# A helical minibinder against a Bacteroidota TonB C-terminal domain-containing protein

The starting design was a 78-residue minibinder of three helices, resting mainly by its second and third against a TonB C-terminal domain-containing protein from Bacteroidota. All structures and binding outcomes here were computed, and none was measured experimentally.

Target sequence: MKHIFYILFLLPILFSCQSEKAVNVYPNQVGDIELDEKLDDSNFKKCFVDPFSFQYYNFDGFQYKGEKLEIEKKLERSNLISDKNSTGYITIRFVVNCEGKTGMFRVQQMDENYKEKVFDKKFINQLLDFTKSLNGWIPQEYLGIKINYYQYLTFKIKDGKVSEILP

Starting binder: SESGMERVERLLEQAKPEDEDLVERLAEKYQEKFIALIKKYQEKGDDADKLLEEYMKEKEKLLQRFADELQRELEKRQ

Co-folded model of the target and the binder:
């Protein structure tokens, strides 16, 4: 049994095929972000890894220096306010590489009932620029191997203001 | 032809409880080799598509070597 765990950690191809409930395969769910040459920064590179061993690596909470509190402080100083009194959720999901750099950002916009919504574009761009400015992401390793990982921030919007950052 | 991964899984399922120490030693040996292989490719740099193809070929060779050694050592205990 112990040797099975060693093999499974290095060669998880058989277990990754068990993820058959793809009801939600979009950026605010677990899943791969594909490169978009028109959208993504061409200077951002993921570190090489075995793609079958580390395909969907996620961490609980925030792998950020100062954690959630530091991100909240930076957001407060930014004074981001929508021109419209809108309510809902804006999720920005991205990749953190093994150097702690970020890229491949994807935005999802939802109303209070998690249905598609369109927020003011200026406001979306401000949140995206804020997210891109965060430079405290901590590089991660597993079994001595440098890894890439997915991170997301969900901005809860109430009356045109960010009321909370989730998770 | 049976992949190295398929061979290793079959041999591990066929192993008897008395072979557990042998299997653990071999698994640890090859886990270290797989970790080293991944680190080697992290150090090479920049052509991700080419790196993946070369890596997968070396990974398969390493899996087949693991399967060969596992099979040989298990047969010695018969």
């Amino acid at each position: 049994m112990k040797h099975i765990f060693y093999i499974l950690f290095l060669l998880p191809i058989l277990f990754s095929c068990q993820s058959e409930k793809a009801v939600n395969v979009y950026p605010n769910q677990v899943g791969d972000i594909e490169l978009d040459e028109k959208l993504d920064d061409s200077n951002f590179k993921k570190c090489f890894v075995d793609p079958f061993s580390f395909q969907y690596y996620n961490f609980d909470g925030f792998q950020y220096k100062g954690e959630k509190l530091e991100i909240e402080k930076k957001l407060e100083r930014s004074n981001l306010i929508s021109d419209k009194n809108s309510t809902g959720y804006i999720t920005i999901r991205f990749v953190v590489n093994c150097e702690g750099k970020t890229g491949m950002f994807r935005v999802q916009q939802m109303d209070e009932n998690y249905k598609e919504k369109v927020f003011d574009k200026k406001f979306i761009n401000q949140l995206l620029d804020f997210t891109k400015s965060l430079n405290g992401w901590i590089p991660q390793e597993y079994l001595g191997i440098k890894i890439n990982y997915y991170q997301y921030l969900t901005f809860k919007i109430k009356d045109g203001k960010v009321s909370e950052i989730l998770p | 032809s049976e992949s190295g991964m398929e061979r290793v899984e079959r041999l591990l399922e066929q192993a008897k409880p008395e072979d557990e120490d042998l299997v653990e030693r071999l698994a640890e040996k090859y886990q270290e080799k797989f970790i080293a292989l991944i680190k080697k490719y992290q150090e090479k740099g920049d052509d991700a598509d080419k790196l993946l193809e070369e890596y997968m070929k070396e990974k398969e060779k390493l899996l087949q070597r693991f399967a060969d050694e596992l099979q040989r050592e298990l047969e010695k205990r018969q």

The binder gathered around a target loop containing Phe48, Asp50, Pro51 and Phe52. Binder Tyr41, Gln42, Leu51 and Tyr55 surrounded target Phe48, while binder Tyr55 and Lys59 made polar contacts with target Asp50. Binder Ile35 and Ile38 lay against target Ile145, and scattered contacts reached the target's N-terminal segment.

Each step made substitutions in the best design so far, called the reference, and was judged against it.

## Helix 2 and its surroundings

The first step combined F34V and Y41M. Binder Phe34 had rested on target Leu10, and binder Tyr41 on target Phe48. The pair left the binder's predicted hold as it was, and the reference stayed. Val34 only grazed target Phe9, Met41 still covered target Phe48, and binder Ile38 lost contact with target Asp50. A ring at position 41 was apparently dispensable.

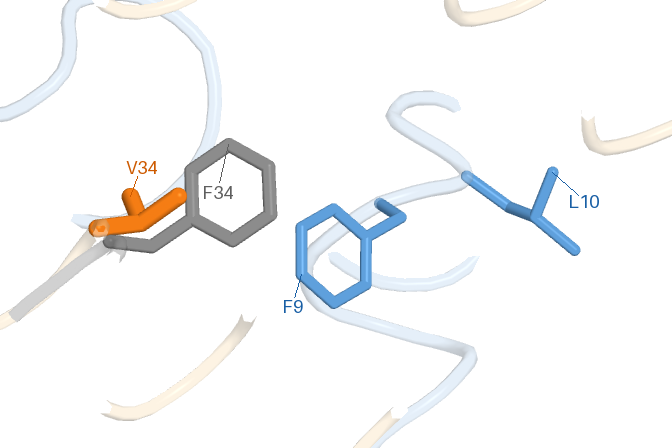
F34V beside target Phe9 and Leu10, with the old side chain in gray, the new one in orange and target residues in blue. Dashes in these pictures mark polar contacts in a single prediction; the text counts only contacts that most of the models share.

Next came E20A and F66M. Binder Glu20 had brushed target Met1, while binder Phe66 had no steady partner. In the prediction, this variant seemed to bind about as strongly as the reference, and it was not kept. In a shifted pose, Ala20 settled on target Met1 and Met66 on target Phe5 and Leu10, with further nonpolar contacts forming nearby. Extra packing along this segment did not appear to be enough by itself.

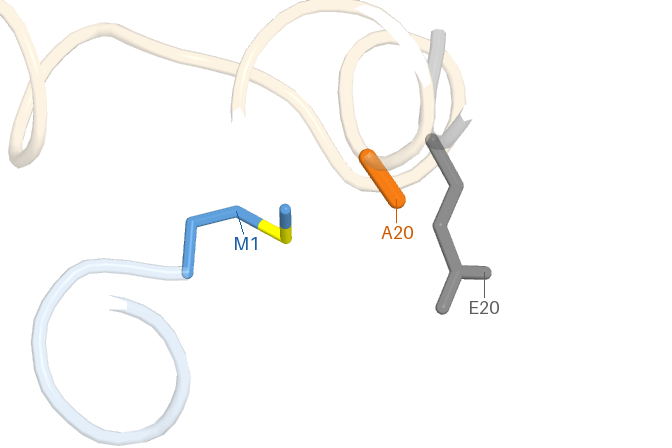
E20A shown with target Met1.

I35V, Y41T and D46F followed. The old binder residues had, respectively, leaned on target Ile145, covered target Phe48 and just reached target Lys45. Set against the reference, the variant was indistinguishable in computed binding and was put aside. Val35 and Thr41 kept those partners, and Phe46 spread over target Lys45, Lys46, Cys47 and Glu99. The pose moved and binder Ile38 again left target Asp50, so gains and losses may have cancelled.

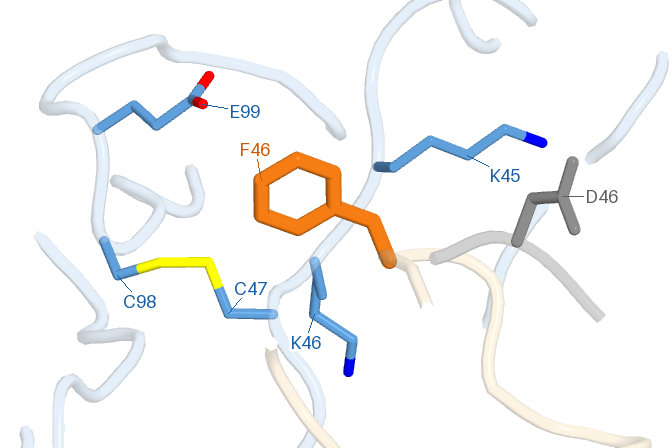
D46F with target Lys45, Lys46, Cys47 and Glu99, the old binder laid onto the new pose.

K39R and Y41L changed a binder lysine that had skimmed target Gly144 and Ile145, and the tyrosine on target Phe48. The variant was predicted to engage the target less strongly than the reference did. Arg39 hydrogen-bonded to the backbone of target Gly144 and Leu41 stayed on target Phe48, while the pose shifted and binder Ile38 lost target Asp50. That loss had been tolerated before, as had other side chains at 41, which cast some suspicion on the arginine. The contacts offered no clear explanation.

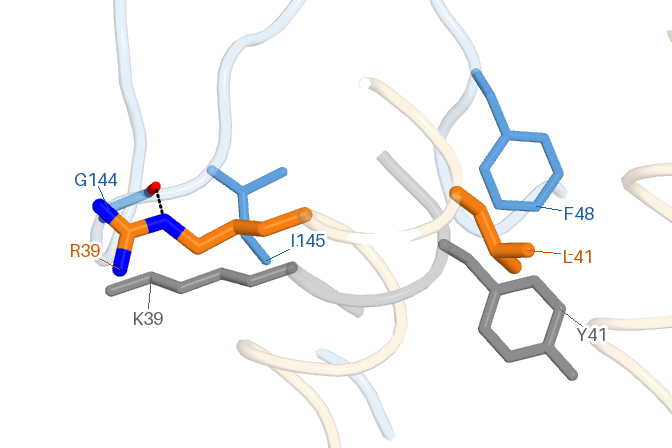
K39R and Y41L with target Phe48, Gly144 and Ile145.

## The binder loop and helix 3

D46S and L52Y replaced the binder aspartate near target Lys45 and the leucine lying on target Pro51. They left the modelled grip about where it had been, and the reference stood. Ser46 had no stable contact and Tyr52 stayed on target Pro51, while binder Leu51 came off target Phe48 in an altered pose. A larger ring against the proline seemed to offer little.

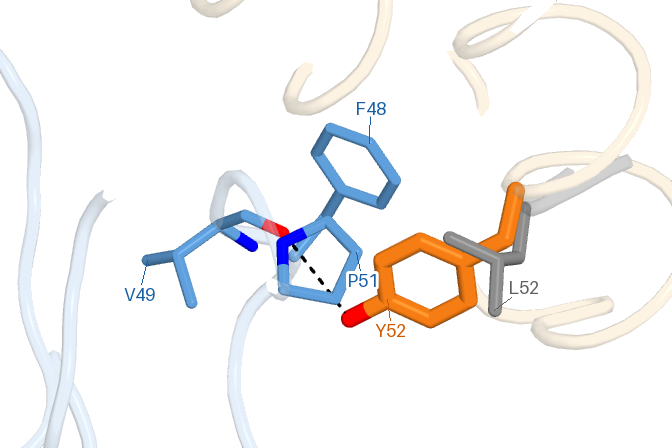
L52Y with target Phe48, Val49 and Pro51.

The next step made Y55K and K59W. Binder Tyr55 had packed against target Phe48 and Asp50 and hydrogen-bonded to the latter, with which binder Lys59 formed a salt bridge. It seemed from the model that the variant bound far less strongly than the reference. It could not be placed reliably, so no new contacts could be read. Removing both established partners of the carboxylate was a plausible cause, though their shares could not be separated.

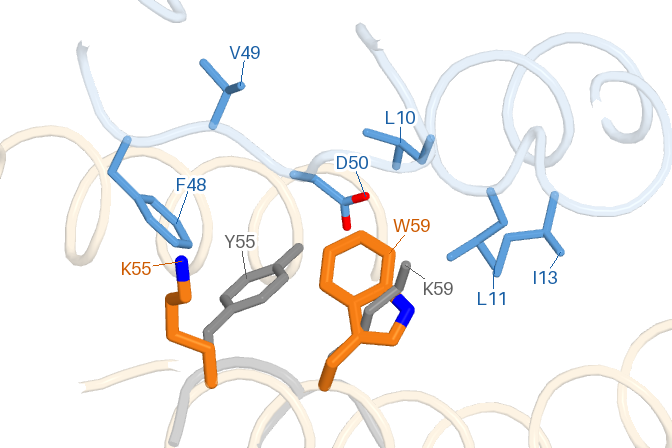
Y55K and K59W near target Phe48, Val49 and Asp50, the variant laid onto the earlier design's pose.

D46Y and L52K returned to binder Asp46, at the edge of target Lys45, and binder Leu52, on target Pro51. Compared with the reference, predicted binding was superior, and this variant became the reference. Tyr46 lay against target Lys45, Cys47 and Glu99 and hydrogen-bonded to that glutamate, while Lys52 kept the proline contact. In the shifted pose, binder Asp47 met target Lys46 through packing and a backbone-to-backbone hydrogen bond, and binder Tyr55 reached target Pro51. Since the Phe46 variant had packed similarly without benefit, the tyrosine hydroxyl was a likely contributor, although neither substitution was tried alone.

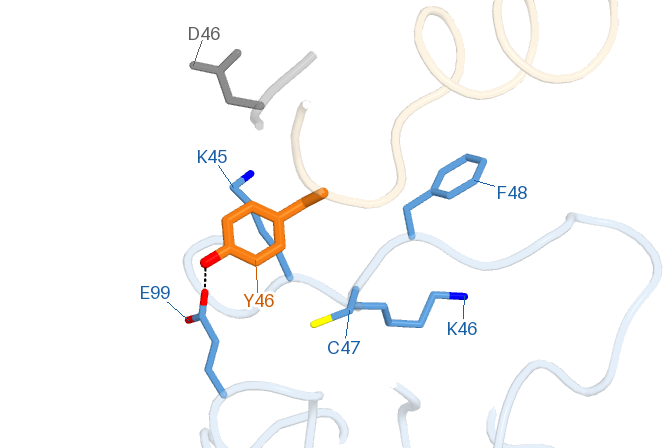
D46Y with target Lys45, Lys46, Cys47 and Glu99, the old binder laid onto the new pose.

## Helices 1 and 2 and the loop beyond

A27V and I38F both added bulk to helix 2. Binder Ala27 had no regular contact, whereas binder Ile38 now touched target Ile13 and Ile145. As modelled, the variant engaged the target far less strongly than the reference did, and no trustworthy pose emerged. The ring may have been too large for the space at 38, though a β-branched valine in the helix could also have hurt.

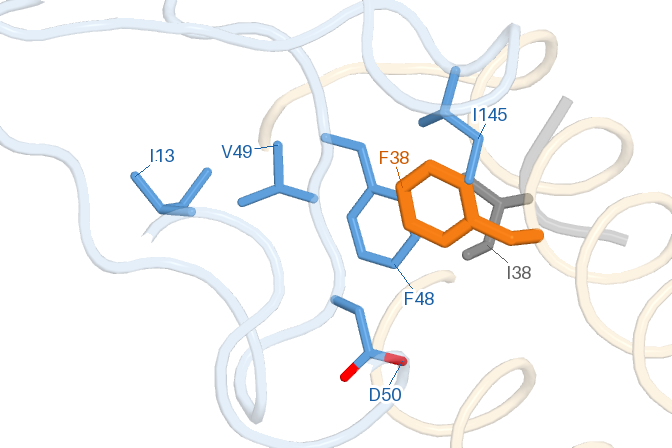
I38F with target Ile13, Phe48, Asp50 and Ile145.

Q14E, F34L and Y46N came together. Binder Gln14 had no steady partner, binder Phe34 lay on target Leu14, and binder Tyr46 held target Lys45, Cys47 and Glu99. The substitutions left the predicted hold looser than that of the reference. The pose changed, with Glu14 still free and Leu34 on target Phe9. Asn46 only skimmed the tyrosine's patch, and binder Asp47 lost its contacts with target Lys46. This fitted the idea that a large side chain at 46 helped seat the loop.

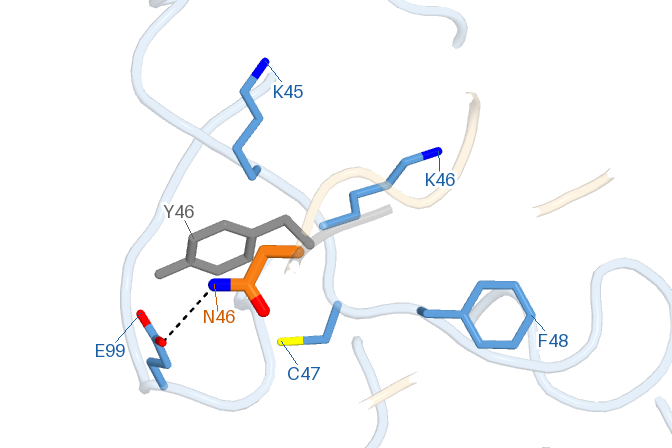
Y46N with target Lys45, Lys46, Cys47 and Glu99.

E13D and A48S altered binder Glu13 in helix 1 and Ala48 in the loop, neither in steady contact with the target. The variant seemed, by prediction, to bind more strongly than the reference, and took its place. Asp13 formed a salt bridge with target Lys2, while Ser48 found no partner. The shorter acid may have positioned its charge better, but an effect of serine on the loop could not be excluded.

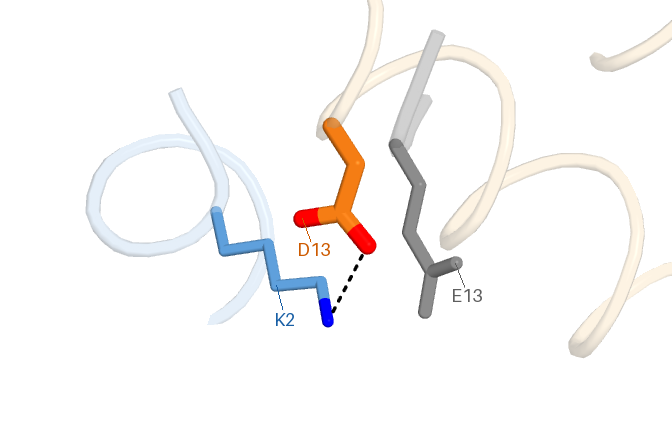
E13D shown with target Lys2.

## Around target Phe48 and the N-terminal helix

E20F was paired with Q42Y. Binder Glu20 had rested on target Met1, and binder Gln42 had lain against target Phe48 and Lys146, hydrogen-bonding to the backbone of each. Set against the reference, the variant's computed binding was far inferior, with no dependable placement. A glutamine amide can donate and accept hydrogen bonds in a compact space, and tyrosine probably could not reproduce that bridge. Phe20 may have contributed too.

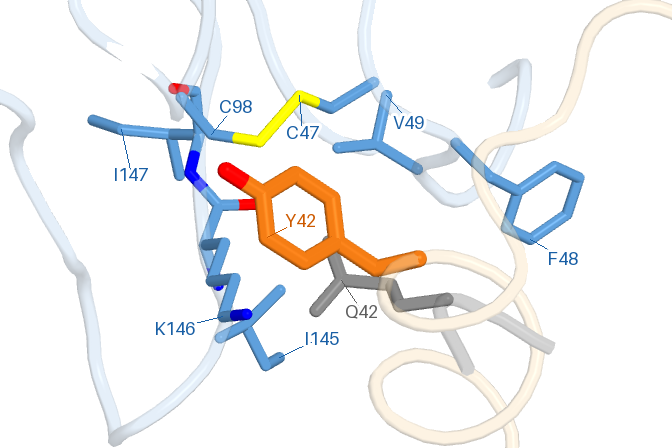
Q42Y near target Phe48, Ile145 and Lys146, the variant laid onto the earlier design's pose.

D47P and Y55R replaced binder Asp47, backbone-paired with target Lys46, and binder Tyr55, which covered target Phe48, Asp50 and Pro51. The variant was predicted to engage the target much less strongly than the reference did, and its pose was uncertain. Proline restricts the backbone and lacks an amide hydrogen, while arginine, despite a charge suited to aspartate, lacks tyrosine's ring. Either could have been responsible.

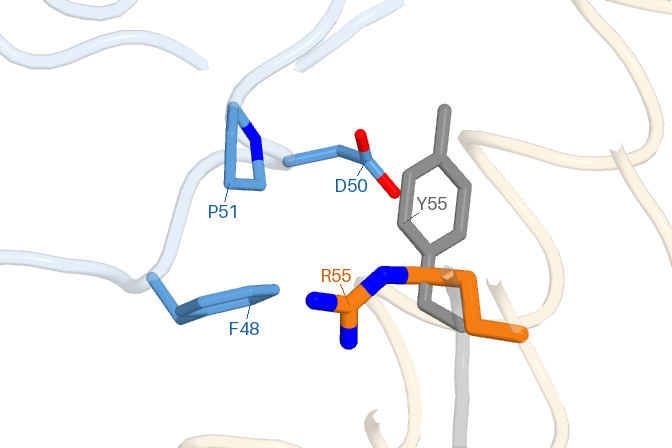
Y55R with target Phe48, Asp50 and Pro51.

G45T and L51F both bordered target Phe48, which binder Gly45 had grazed and binder Leu51 had pressed against. They left the modelled hold far looser than the reference's. Neither new residue kept a steady contact, and binder Tyr46 lost its packing on target Lys45 and Cys47 and its hydrogen bond to target Glu99. Lost glycine flexibility or added bulk at 51 may have unseated the loop.

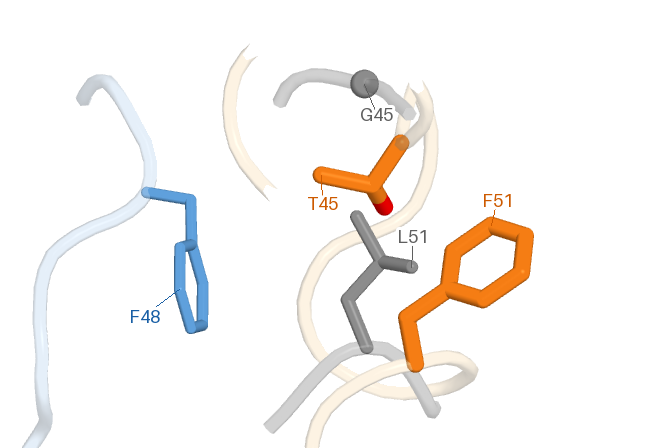
G45T and L51F with target Phe48.

The following step combined D19Q, A27L and Y55R. Binder Asp19 had no partner, binder Ala27 lightly touched target Ile4, Leu8 and Phe9, and binder Tyr55 held its place by target Asp50. In the prediction, the variant seemed to bind far more weakly than the reference and found no convincing pose. Every variant lacking Tyr55 had now fared this way, suggesting that it mattered, although the same was true of both variants that enlarged Ala27.

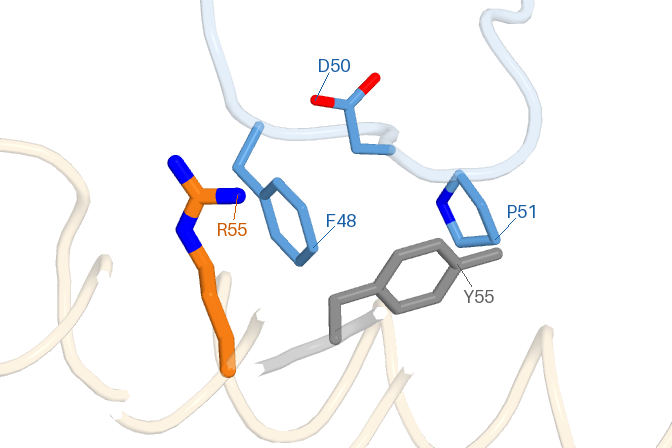
Y55R beside target Phe48, Asp50 and Pro51.

L51V and F66V shortened the binder leucine on target Phe48 and a phenylalanine just reaching target Phe9. Against the reference, predicted binding was inferior. Yet Val51 still met target Phe48, and Val66 packed against target Phe5 and Phe9. Binder Glu9 also gained a hydrogen bond to target Tyr6, and binder Ala27 reached target Phe5. The contacts did not explain the decline, though valine's modest helix propensity might.

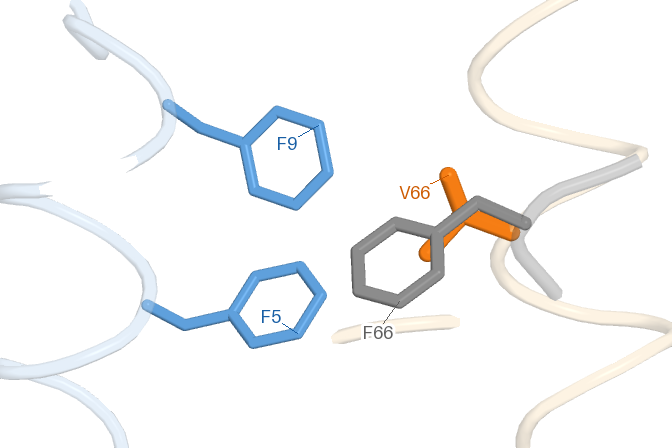
F66V with target Phe5 and Phe9.

## The target's Leu143–Lys146 stretch and Asp50

K39R and Q42E changed binder Lys39, now resting on target Gly144, and the glutamine bridging the backbones of target Phe48 and Lys146. As computed, the variant engaged the target far less strongly than the reference did, and could not be positioned with confidence. Glutamate keeps glutamine's shape but cannot normally donate a hydrogen bond, so the amide may have been essential. Arg39, however, had already appeared in a variant predicted to be weaker.

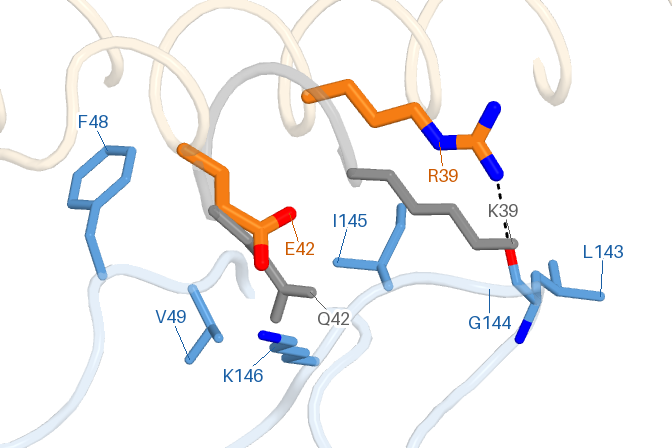
Q42E and K39R with target Phe48, Gly144, Ile145 and Lys146.

L12M, P17V and K59Y came next. Binder Leu12 had lain on target Lys2 and Phe5, binder Pro17 had no lasting contact, and binder Lys59 had paired with target Asp50. The substitutions loosened the predicted hold relative to the reference. Met12 merely brushed target Tyr6, Val17 stayed free, and Tyr59 lay on target Phe52. The shifted pose added contacts elsewhere but parted binder Lys39 from target Gly144. The new contacts probably did not repay the lost salt bridge and the reduced packing at 12.

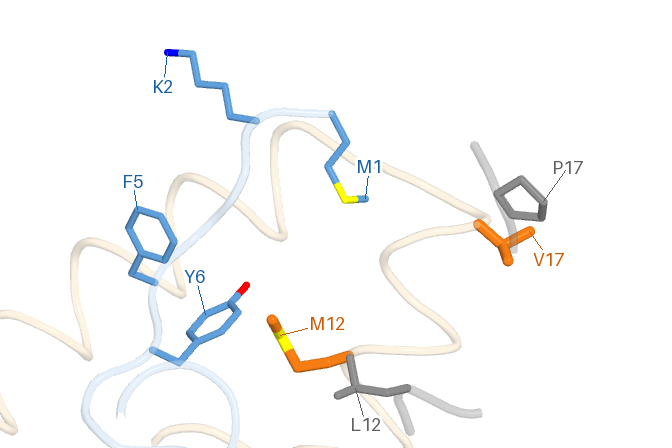
L12M and P17V with target Met1, Lys2, Phe5 and Tyr6.

Y30F, I35L and A36E all fell in helix 2. Of the old binder residues, only Ile35 had steady contacts, with target Leu143 and Ile145. It seemed from the model that this variant bound more strongly than the reference, and it was carried forward. Leu35 kept the same partners, and Phe30 and Glu36 had none, but binder Phe34 gained target Asp50 and binder Ile38 gained target Phe54. The helix may have seated more closely, with no single substitution identifiable as the cause.

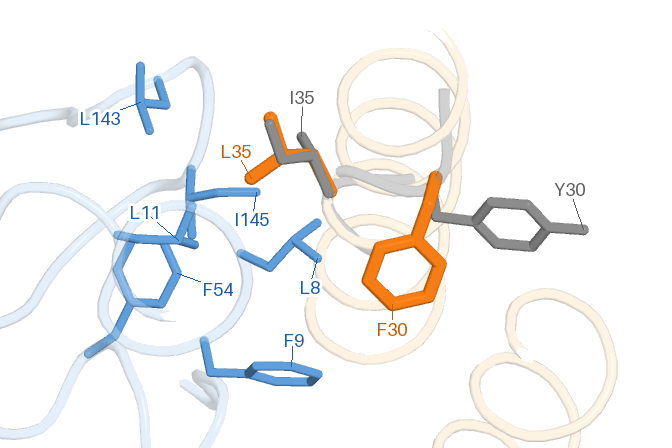
I35L and Y30F with target Leu8, Phe9, Phe54, Leu143 and Ile145.

## The interface as a whole

That last reference was the best design, carrying E13D, Y30F, I35L, A36E, D46Y, A48S and L52K. It was predicted to bind far better than the start, through a confidently modelled interface.

Final binder: SESGMERVERLLDQAKPEDEDLVERLAEKFQEKFLELIKKYQEKGYDSDKLKEEYMKEKEKLLQRFADELQRELEKRQ

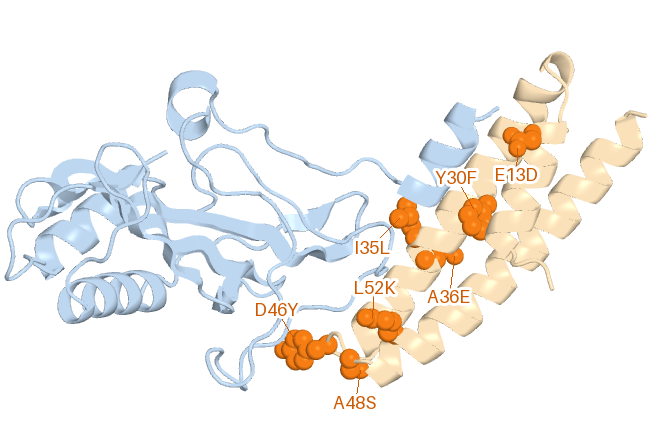
The final complex, with the target in pale blue, the binder in pale orange and side chains that differ from the start as orange spheres.

The predictions favored a binder built around the target loop from Lys45 to Pro51, although substitutions always came in groups, so each assignment remained an inference. Binder position 42 suited a glutamine amide bridging two stretches of target backbone. Target Asp50 was best served by a binder tyrosine at 55 and a lysine at 59, and target Phe48 by a leucine at 51. In the binder loop, the preferred arrangement was glycine at 45, a tyrosine at 46 reaching target Glu99, and a backbone at 47 free to pair with target Lys46.

Around that core, the models favored aliphatic side chains at binder positions 35 and 38 against target Ile145, and a largely nonpolar face, including a small Ala27, toward the target's N-terminal helix. Binder positions 41 and 52 accepted several side chains. Binder Asp13 arrived with an improvement, but its salt bridge was not among the final contacts. The predictions argued against added bulk at 27, 38 or 51, arginine at 39, a stiffened loop, and giving up the polar contacts at 42, 55 and 59.